# Matching two helices to the surface of an RNA methyltransferase

A protein surface that mixes nonpolar patches, charged side chains and exposed backbone poses a problem of placement. A partner must cover the hydrocarbon without crowding it, and compensate polar groups for the water they lose. The target here was such a surface, on 23S rRNA (guanosine-2251-2'-O)-methyltransferase from Acidobacteriota, possibly a single domain of the enzyme.

Target sequence: MIIYGVNAVKECVKANKKNIEYIYFSRKKLGFEVRGIPVIRKDKNILTKIAKTNEHQGVIAKLKSFEYAKLESVISDKENINLVYLDRVNDPHNLGAAIRVCECAGIDALIIGEKFGAKVSPAVFKTSTGAVCYLPVCLSENIGEDIEFLRRNGFSLYSVENTENAINLNEFTLKTDKNLFIFGSEGEGISKDILKKSTVITIPMKGKINSLNLSTSVAAFLFRVLI

Starting 82-residue minibinder: SREERREILAKLIEIFMEELFELDELQEQMAQGDLTEEEFAEVQARYDGKEEEVDEFLEFLLELMAAFREEEEEEEDEEEDQ

Modelled complex:
């Protein structure tokens, strides 16, 4: 996978230098220190061709691999763990922004659906400003089954949804140690089966949530609850 | 110190939440349909300005959190080297 952007490449080098095959740059200076990785100057047009975009800011890197984390592995041997499930985020910019928020809030892993929505891509590395290098991302083939797995492992479920009986975020205090925070897609919301199994919390906004982008809603909730 | 950084973040997050509530109030005013054309345009302009301020504030918070974390990591590394 070719990733691009000064901050995305810098953070991926910092997070796991051994996963970087090479760095190409066309800027006057790379802008950060790197040792033990091939760092090679190339023309801007070569970077654009390799990255398949002009948004690279004069820096690209080739990753040796990118793999989604396994849910079972991310929850192993932890007494305190906070997970986020994002349902059907279609825009890579929104996914990257949400990843950045989750990483800053200290979320231990993000869950996304395998079938629908954006996946981790070079654009997500760029838009998360490299936060995806630190935040494990799990793919869920069946969110209902994964939720039951988490419940059997002692997780409390919190759905952020504007329903009549939801707890107001201003009155909510997190008291559980293993948590899944669930955010629905714009327009469809969270399924009734999930809502029945979760504590439902509303951000006290009367309009459609969604004059706010997803990352702002995730930030409002997670920063209030975890920070 | 770490304690001071956490107190600063807590205060800034409260301000962020207050700004979101103000944005919601403006949206609610526009949705009710009681406004003249001129009043609607005025509320819409306030909403647009507030929305931009909220977006800029979130960006600032994310950058501040990253900077605070980097400072804390440097402090921990120095303690371990002693």

All structures and binding effects described here are model predictions, and experiments might show otherwise.

In the starting model, binder helix 1 ran from the target's F223 and I227, past A219 and A220, to the loop spanning P204 to N213. Helix 2 also met F223 and reached the target helix bearing R100, E103 and C104. Each mutant was made from the running best and compared with it. Substitutions are always in the binder, and residues numbered above 82 always belong to the target.

## 1. Positions 20, 47, 59 and 69

The mutant L20→Y/Y47→F/E59→I/R69→Q was plainly disfavored by the calculation and was dropped. Y20 reached beyond leucine's partner, L212, to T216 and A220, and hydrogen-bonded to the P204 backbone. Helix 2, however, lost the Y47 hydrogen bond to S211, the E59 salt bridge to R100 and the R69 links to E103. Those polar losses may have outweighed the added packing.

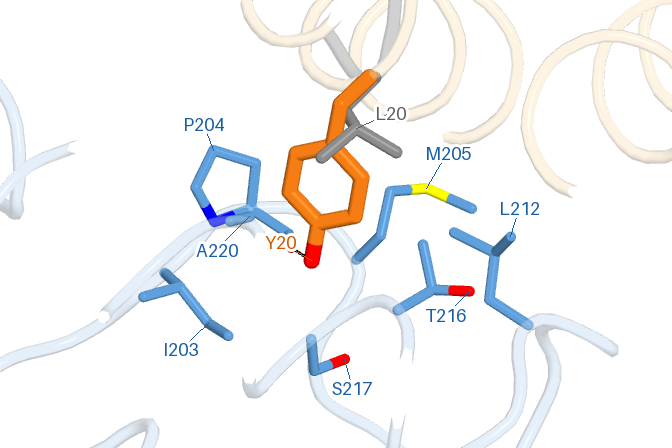
L20→Y near the target's P204, L212, T216 and A220, with the old side chain gray, the new one orange and target residues blue. Each close-up shows one of several predicted models, with close polar atoms joined by dashes; the text follows the consensus of the predictions, so the two can differ.

## 2. Positions 62 and 65

L62→I/M65→H came out far behind in the prediction, leaving the starting design in place. The mutant could not be placed reliably on the target. L62 had lain against R100, V101 and C104, and M65 against C104, F223 and I227. A polar imidazole probably suited that nonpolar patch less than flexible methionine did, although the two substitutions were not separated.

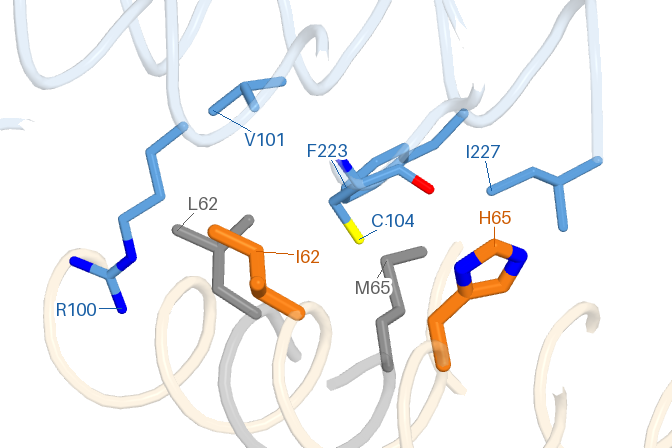
L62→I/M65→H beside the target's R100, V101, C104, F223 and I227.

## 3. Positions 14, 47, 55 and 63

The calculation disfavored E14→Y/Y47→L/D55→Y/E63→D, and it was set aside. Y55 leaned on N213 and D63 paired with R100, but E59 lost its own bridge to that arginine. Y14 found no lasting partner, and L47, lacking a hydroxyl, gave up the bond to S211. The new contacts apparently did not repay the lost ones.

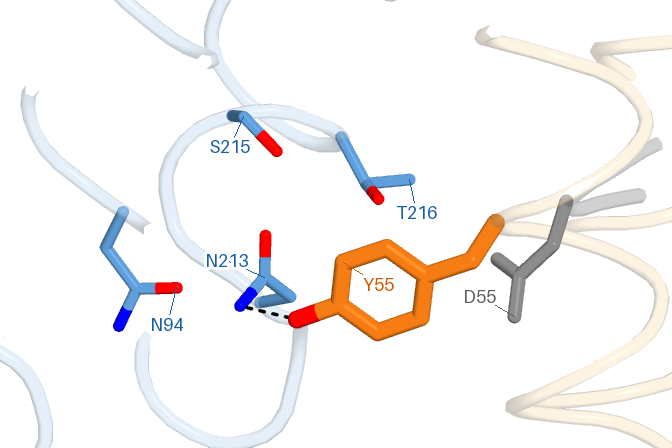
D55→Y among the target's N94, N213, S215 and T216.

## 4. Positions 17, 62 and 66

M17→F/L62→I/A66→N came out clearly ahead in the prediction and became the running best. On helix 1, M17 had rested on A220, whereas F17 also reached L169 and R224, plausibly because a broad ring covers more of a shallow surface. I62 kept R100 and C104 but not V101, N66 grazed E103 and C104, and E63 gained a salt bridge to R100. Isoleucine was thus tolerable at 62, which cast suspicion on H65 in mutant 2.

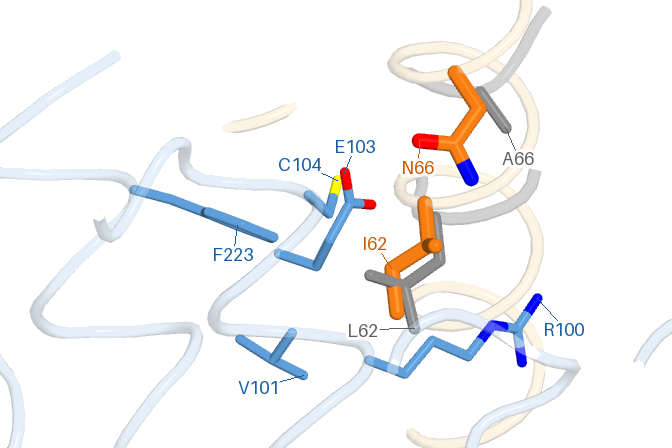
L62→I/A66→N facing the target's R100, V101, E103 and C104.

## 5. Positions 14, 16, 51 and 61

E14→D/F16→M/E51→Q/L61→R was heavily disfavored by the calculation and went no further. No dependable complex emerged. In the running best, the binder's E14 paired with R224, E51 brushed S211, F16 covered A219 and A220, and L61 touched F223. Removing a ring and putting a charge beside F223 were both plausible causes.

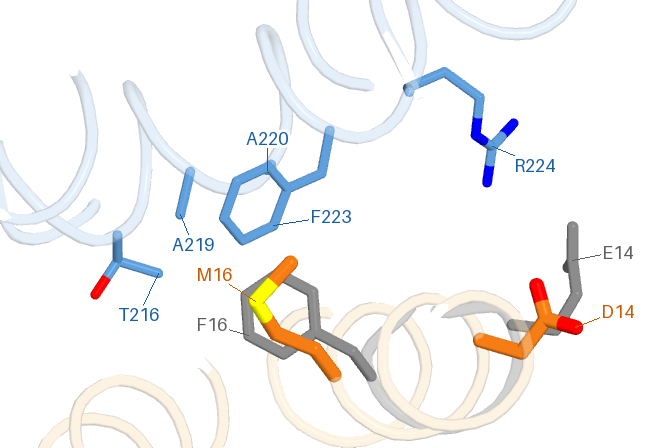
F16→M/E14→D near the target's A219, A220, F223 and R224.

## 6. Positions 13 and 66

With I13→F/N66→V, the design came out behind in the prediction, so neither substitution was kept. F13 met the same partners as isoleucine, F223 and I227, while V66 had no persistent contact. On helix 2, L61 lost touch with F223 and R69 lost its hydrogen bond to the E103 backbone. The larger ring may have displaced its neighbors around F223.

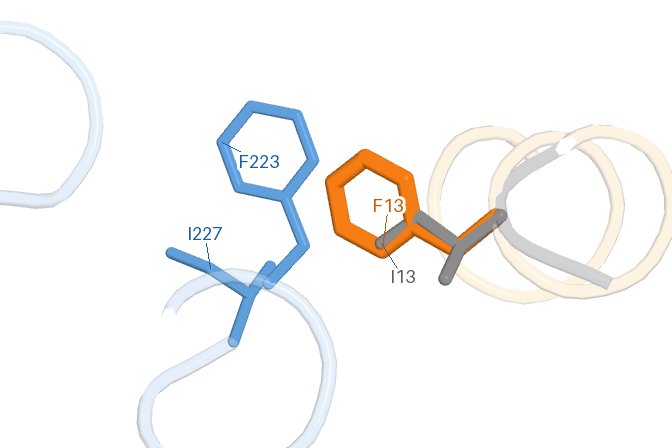
I13→F against the target's F223 and I227.

## 7. Positions 14 and 31

E14→D/A31→E was plainly favored by the calculation, and both substitutions were carried forward. The shorter D14 preserved the salt bridge to R224. A31 had made no regular contact, but E31 lay along G207, K208 and I209 and hydrogen-bonded to the backbone of the last two. Exposed loop amides make good partners for a carboxylate, so this was the likelier source of the gain.

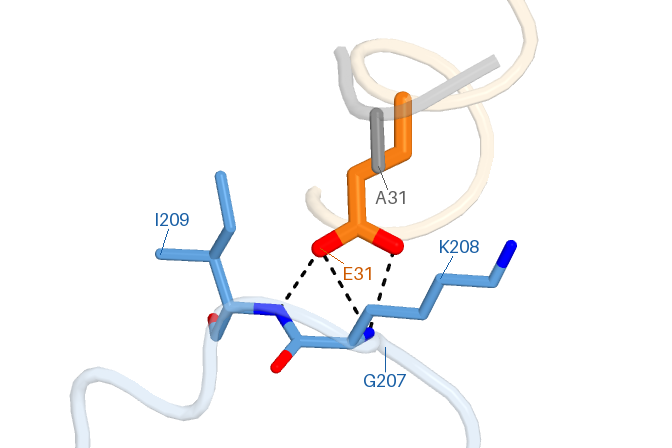
A31→E at the target's G207, K208 and I209.

## 8. Positions 16 and 17

F16→V/F17→A came out far behind in the prediction and was discarded. Its position on the target was uncertain. Together, the two rings on helix 1 had covered L169, A219, A220 and R224. Target alanines protrude very little, so small binder side chains presumably could not reach far enough to exclude water.

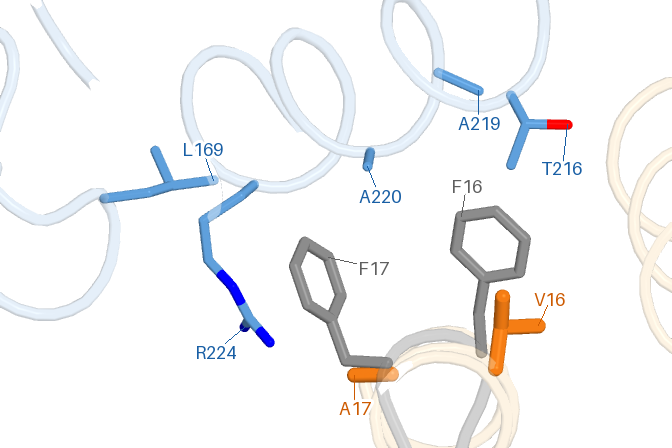
F16→V/F17→A, laid onto the earlier design's pose, near the target's L169, A219, A220 and R224.

## 9. Positions 63 and 65

The calculation disfavored E63→D/M65→F, and the running best stood. F65 retained methionine's contacts with C104, F223 and I227. D63 still paired with R100, but the E59 bridge disappeared, as it had in mutant 3, which also carried D63. The shorter acid may have drawn the arginine away from E59, though a poorer fit of the rigid ring was also possible.

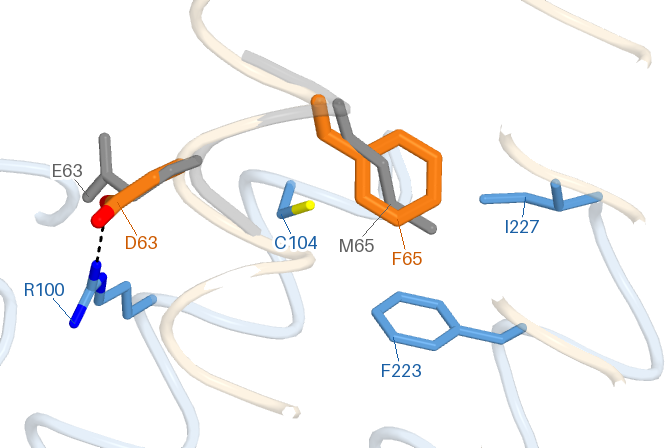
E63→D/M65→F beside the target's R100, C104, F223 and I227.

## 10. Positions 9, 28 and 31

L9→F/E28→N/E31→K came out behind in the prediction and was not retained. F9 made fuller contact with I227, but N28 only skimmed K206, where E28 had rested. K31 touched I209 without the backbone hydrogen bonds of E31, and the binder's E70 lost a salt bridge to the target's K14. Lysine cannot accept bonds from amide NH groups and brings positive charge to a lysine-bearing loop, which probably contributed.

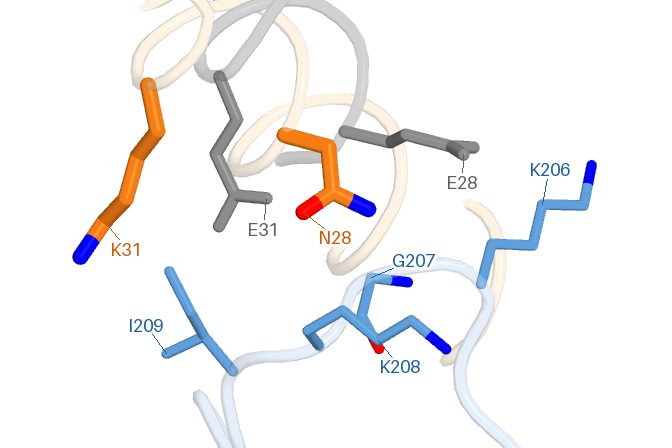
E28→N/E31→K along the target loop from K206 to I209.

## 11. Positions 20, 51, 54 and 58

L20→Y/E51→N/V54→E/L58→H was strongly disfavored by the calculation and was abandoned. The model offered no trustworthy binding arrangement. L58 had covered A219 and F223, while L20 and V54 had lightly touched T216, and E51 had brushed S211. Adding a bulky phenol, a carboxylate and an imidazole probably made this region too crowded or too polar.

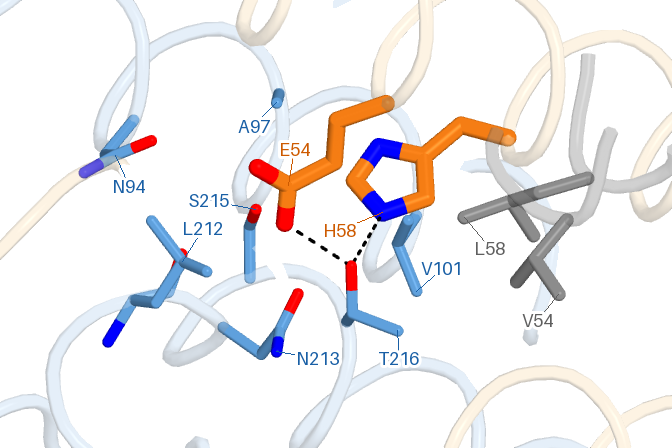
V54→E/L58→H near the target's V101, N213, S215 and T216.

## 12. Positions 20 and 62

In the prediction, L20→N/I62→R came out far behind, leaving the running best unchanged. Again the binding geometry was unresolved. L20 had loosely met M205, L212, T216 and A220, a mostly nonpolar setting for an asparagine amide. I62 had lain against R100 and C104, so arginine there would have risked repulsion from R100. Either mismatch could have been responsible.

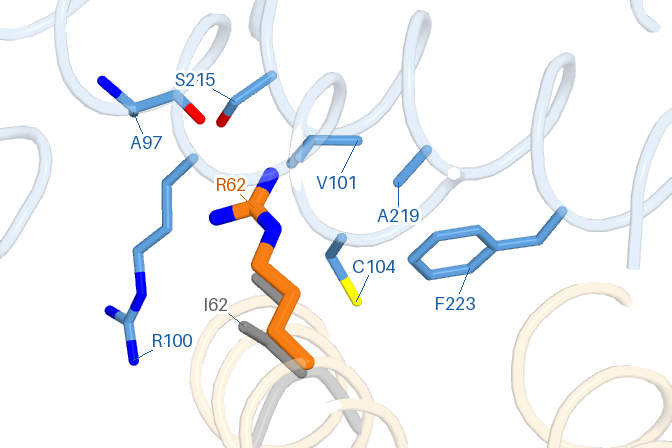
L20→N/I62→R, shown at position 62 and laid onto the earlier design's pose, near the target's R100, V101 and C104.

## 13. Positions 20, 21, 51 and 73

The calculation clearly favored L20→I/F21→Y/E51→K/E73→A, which became the running best. I20 settled against M205 and L212, where leucine had sat loosely, and Y21 kept a ring on P204. K51 hydrogen-bonded to the S211 backbone, presumably donating to its carbonyl, while position 73 stayed out of contact. F16 also gained T216, and L23 gained S211. A closer fit along the loop seemed likely, but no single substitution could be credited.

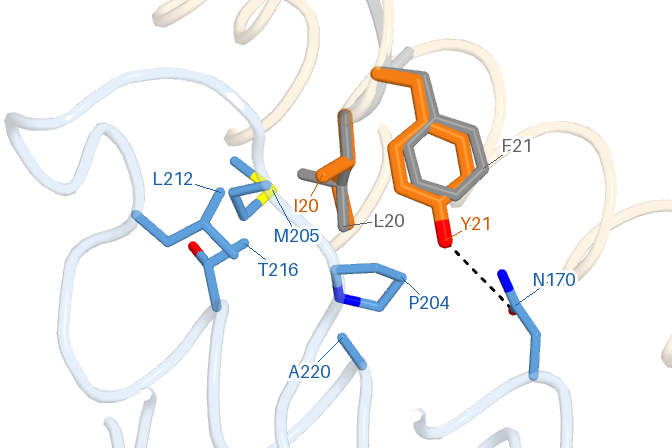
L20→I/F21→Y near the target's P204, M205 and L212.

## 14. Positions 17, 20 and 58

F17→I/I20→M/L58→E came out far behind in the prediction and was dropped. I17 no longer reached L169, and M20 shifted from M205 and L212 to T216 and A220. E58 hydrogen-bonded to S215 and T216 but lost F223, and the hold of L23 and E31 on the loop loosened. The new bonds probably could not pay for a partly buried charge and the lost packing.

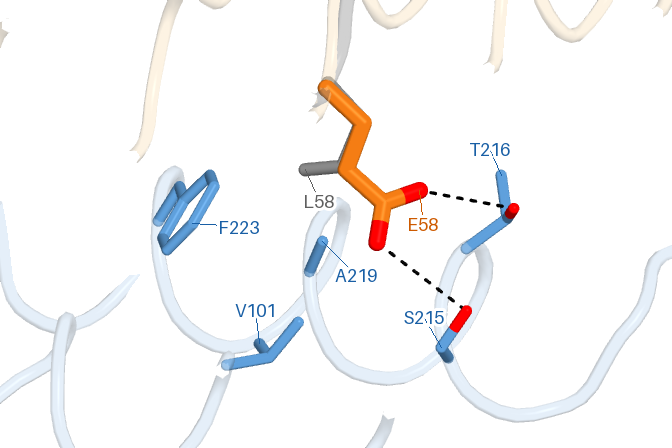
L58→E among the target's S215, T216, A219 and F223.

## 15. Positions 28 and 59

E28→Q/E59→D came out about level in the prediction, so the running best was retained. Q28 rested on K206 as glutamate had, and D59 maintained the salt bridge to R100. This suggested that position 28 did not need its charge and that position 59 could accept either acid.

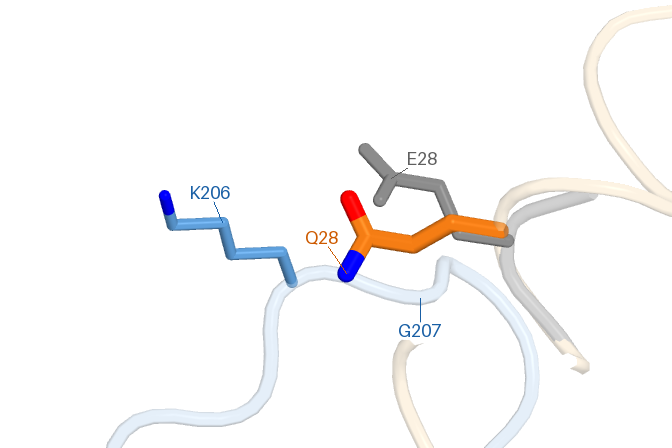
E28→Q beside the target's K206 and G207.

## 16. Positions 27, 58, 59 and 63

Q27→D/L58→F/E59→D/E63→K was heavily disfavored by the calculation and was not adopted. D27 still touched I209, and D59, tolerated in mutant 15, still paired with R100. K63, however, forfeited its bridge to that arginine, and F58 exchanged F223 for V101. Helix 1 lost contacts with T216, S211 and G207. Charge reversal and a ring wedged into the center were the likeliest causes.

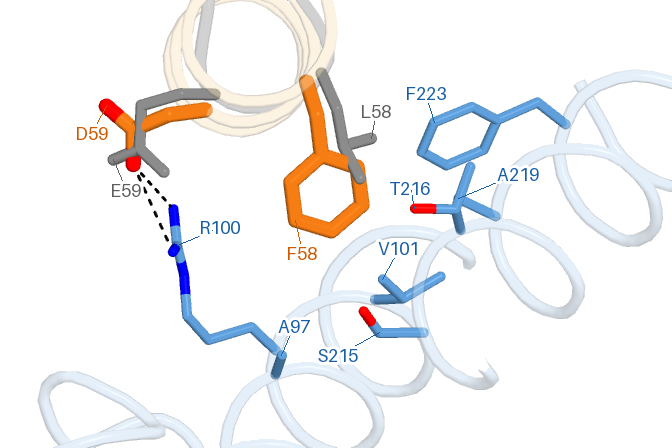
L58→F/E59→D near the target's R100, V101, A219 and F223.

## What this target asks of a binder

The overall best was mutant 13, which also carried the substitutions of mutants 4 and 7. It came out far ahead of the starting design in the prediction, with a confidently modelled interface.

Final sequence: SREERREILAKLIDIFFEEIYELDELQEQMEQGDLTEEEFAEVQARYDGKKEEVDEFLEFLIELMNAFREEEAEEEDEEEDQ

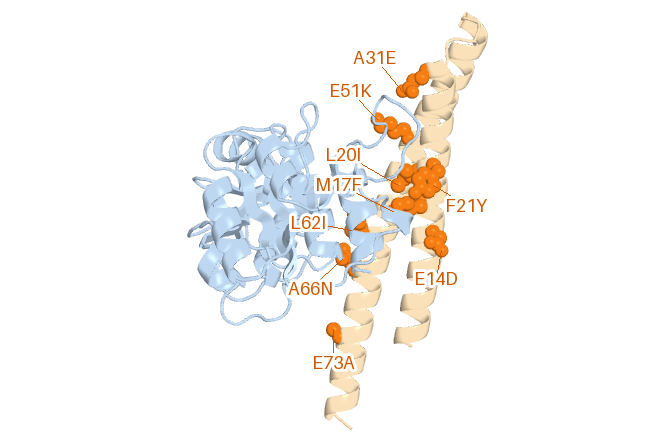
The final complex, with the target pale blue, the binder pale orange and side chains that differ from the start as orange spheres.

Because substitutions came in groups, the preferences at individual positions remain inferences. The predictions favor a nonpolar center, with binder rings F16 and F17 over the target's A219 and A220, and I20 against M205 and L212. Around the target's F223, I227 and C104, they favor the aliphatic or flexible side chains of I13, L58, L61, I62 and M65.

At the rim, they favor complementary charges: a binder acid at 14 for R224, an acid at 59 and glutamate at 63 for R100, and arginine at 69 for E103. Along the target loop, they favor D24 and E31 bonding to the backbone from K206 to I209, with Y47 and K51 bonding to S211.

The calculation disfavored mutants that shrank the central rings, introduced polar or charged groups into the nonpolar center, added aromatic bulk at 13, 20, 58 or 65, or replaced the acids at 31 or 63 with lysine. It favored a binder that kept its center snug and water-free while adding polar partners at the edges.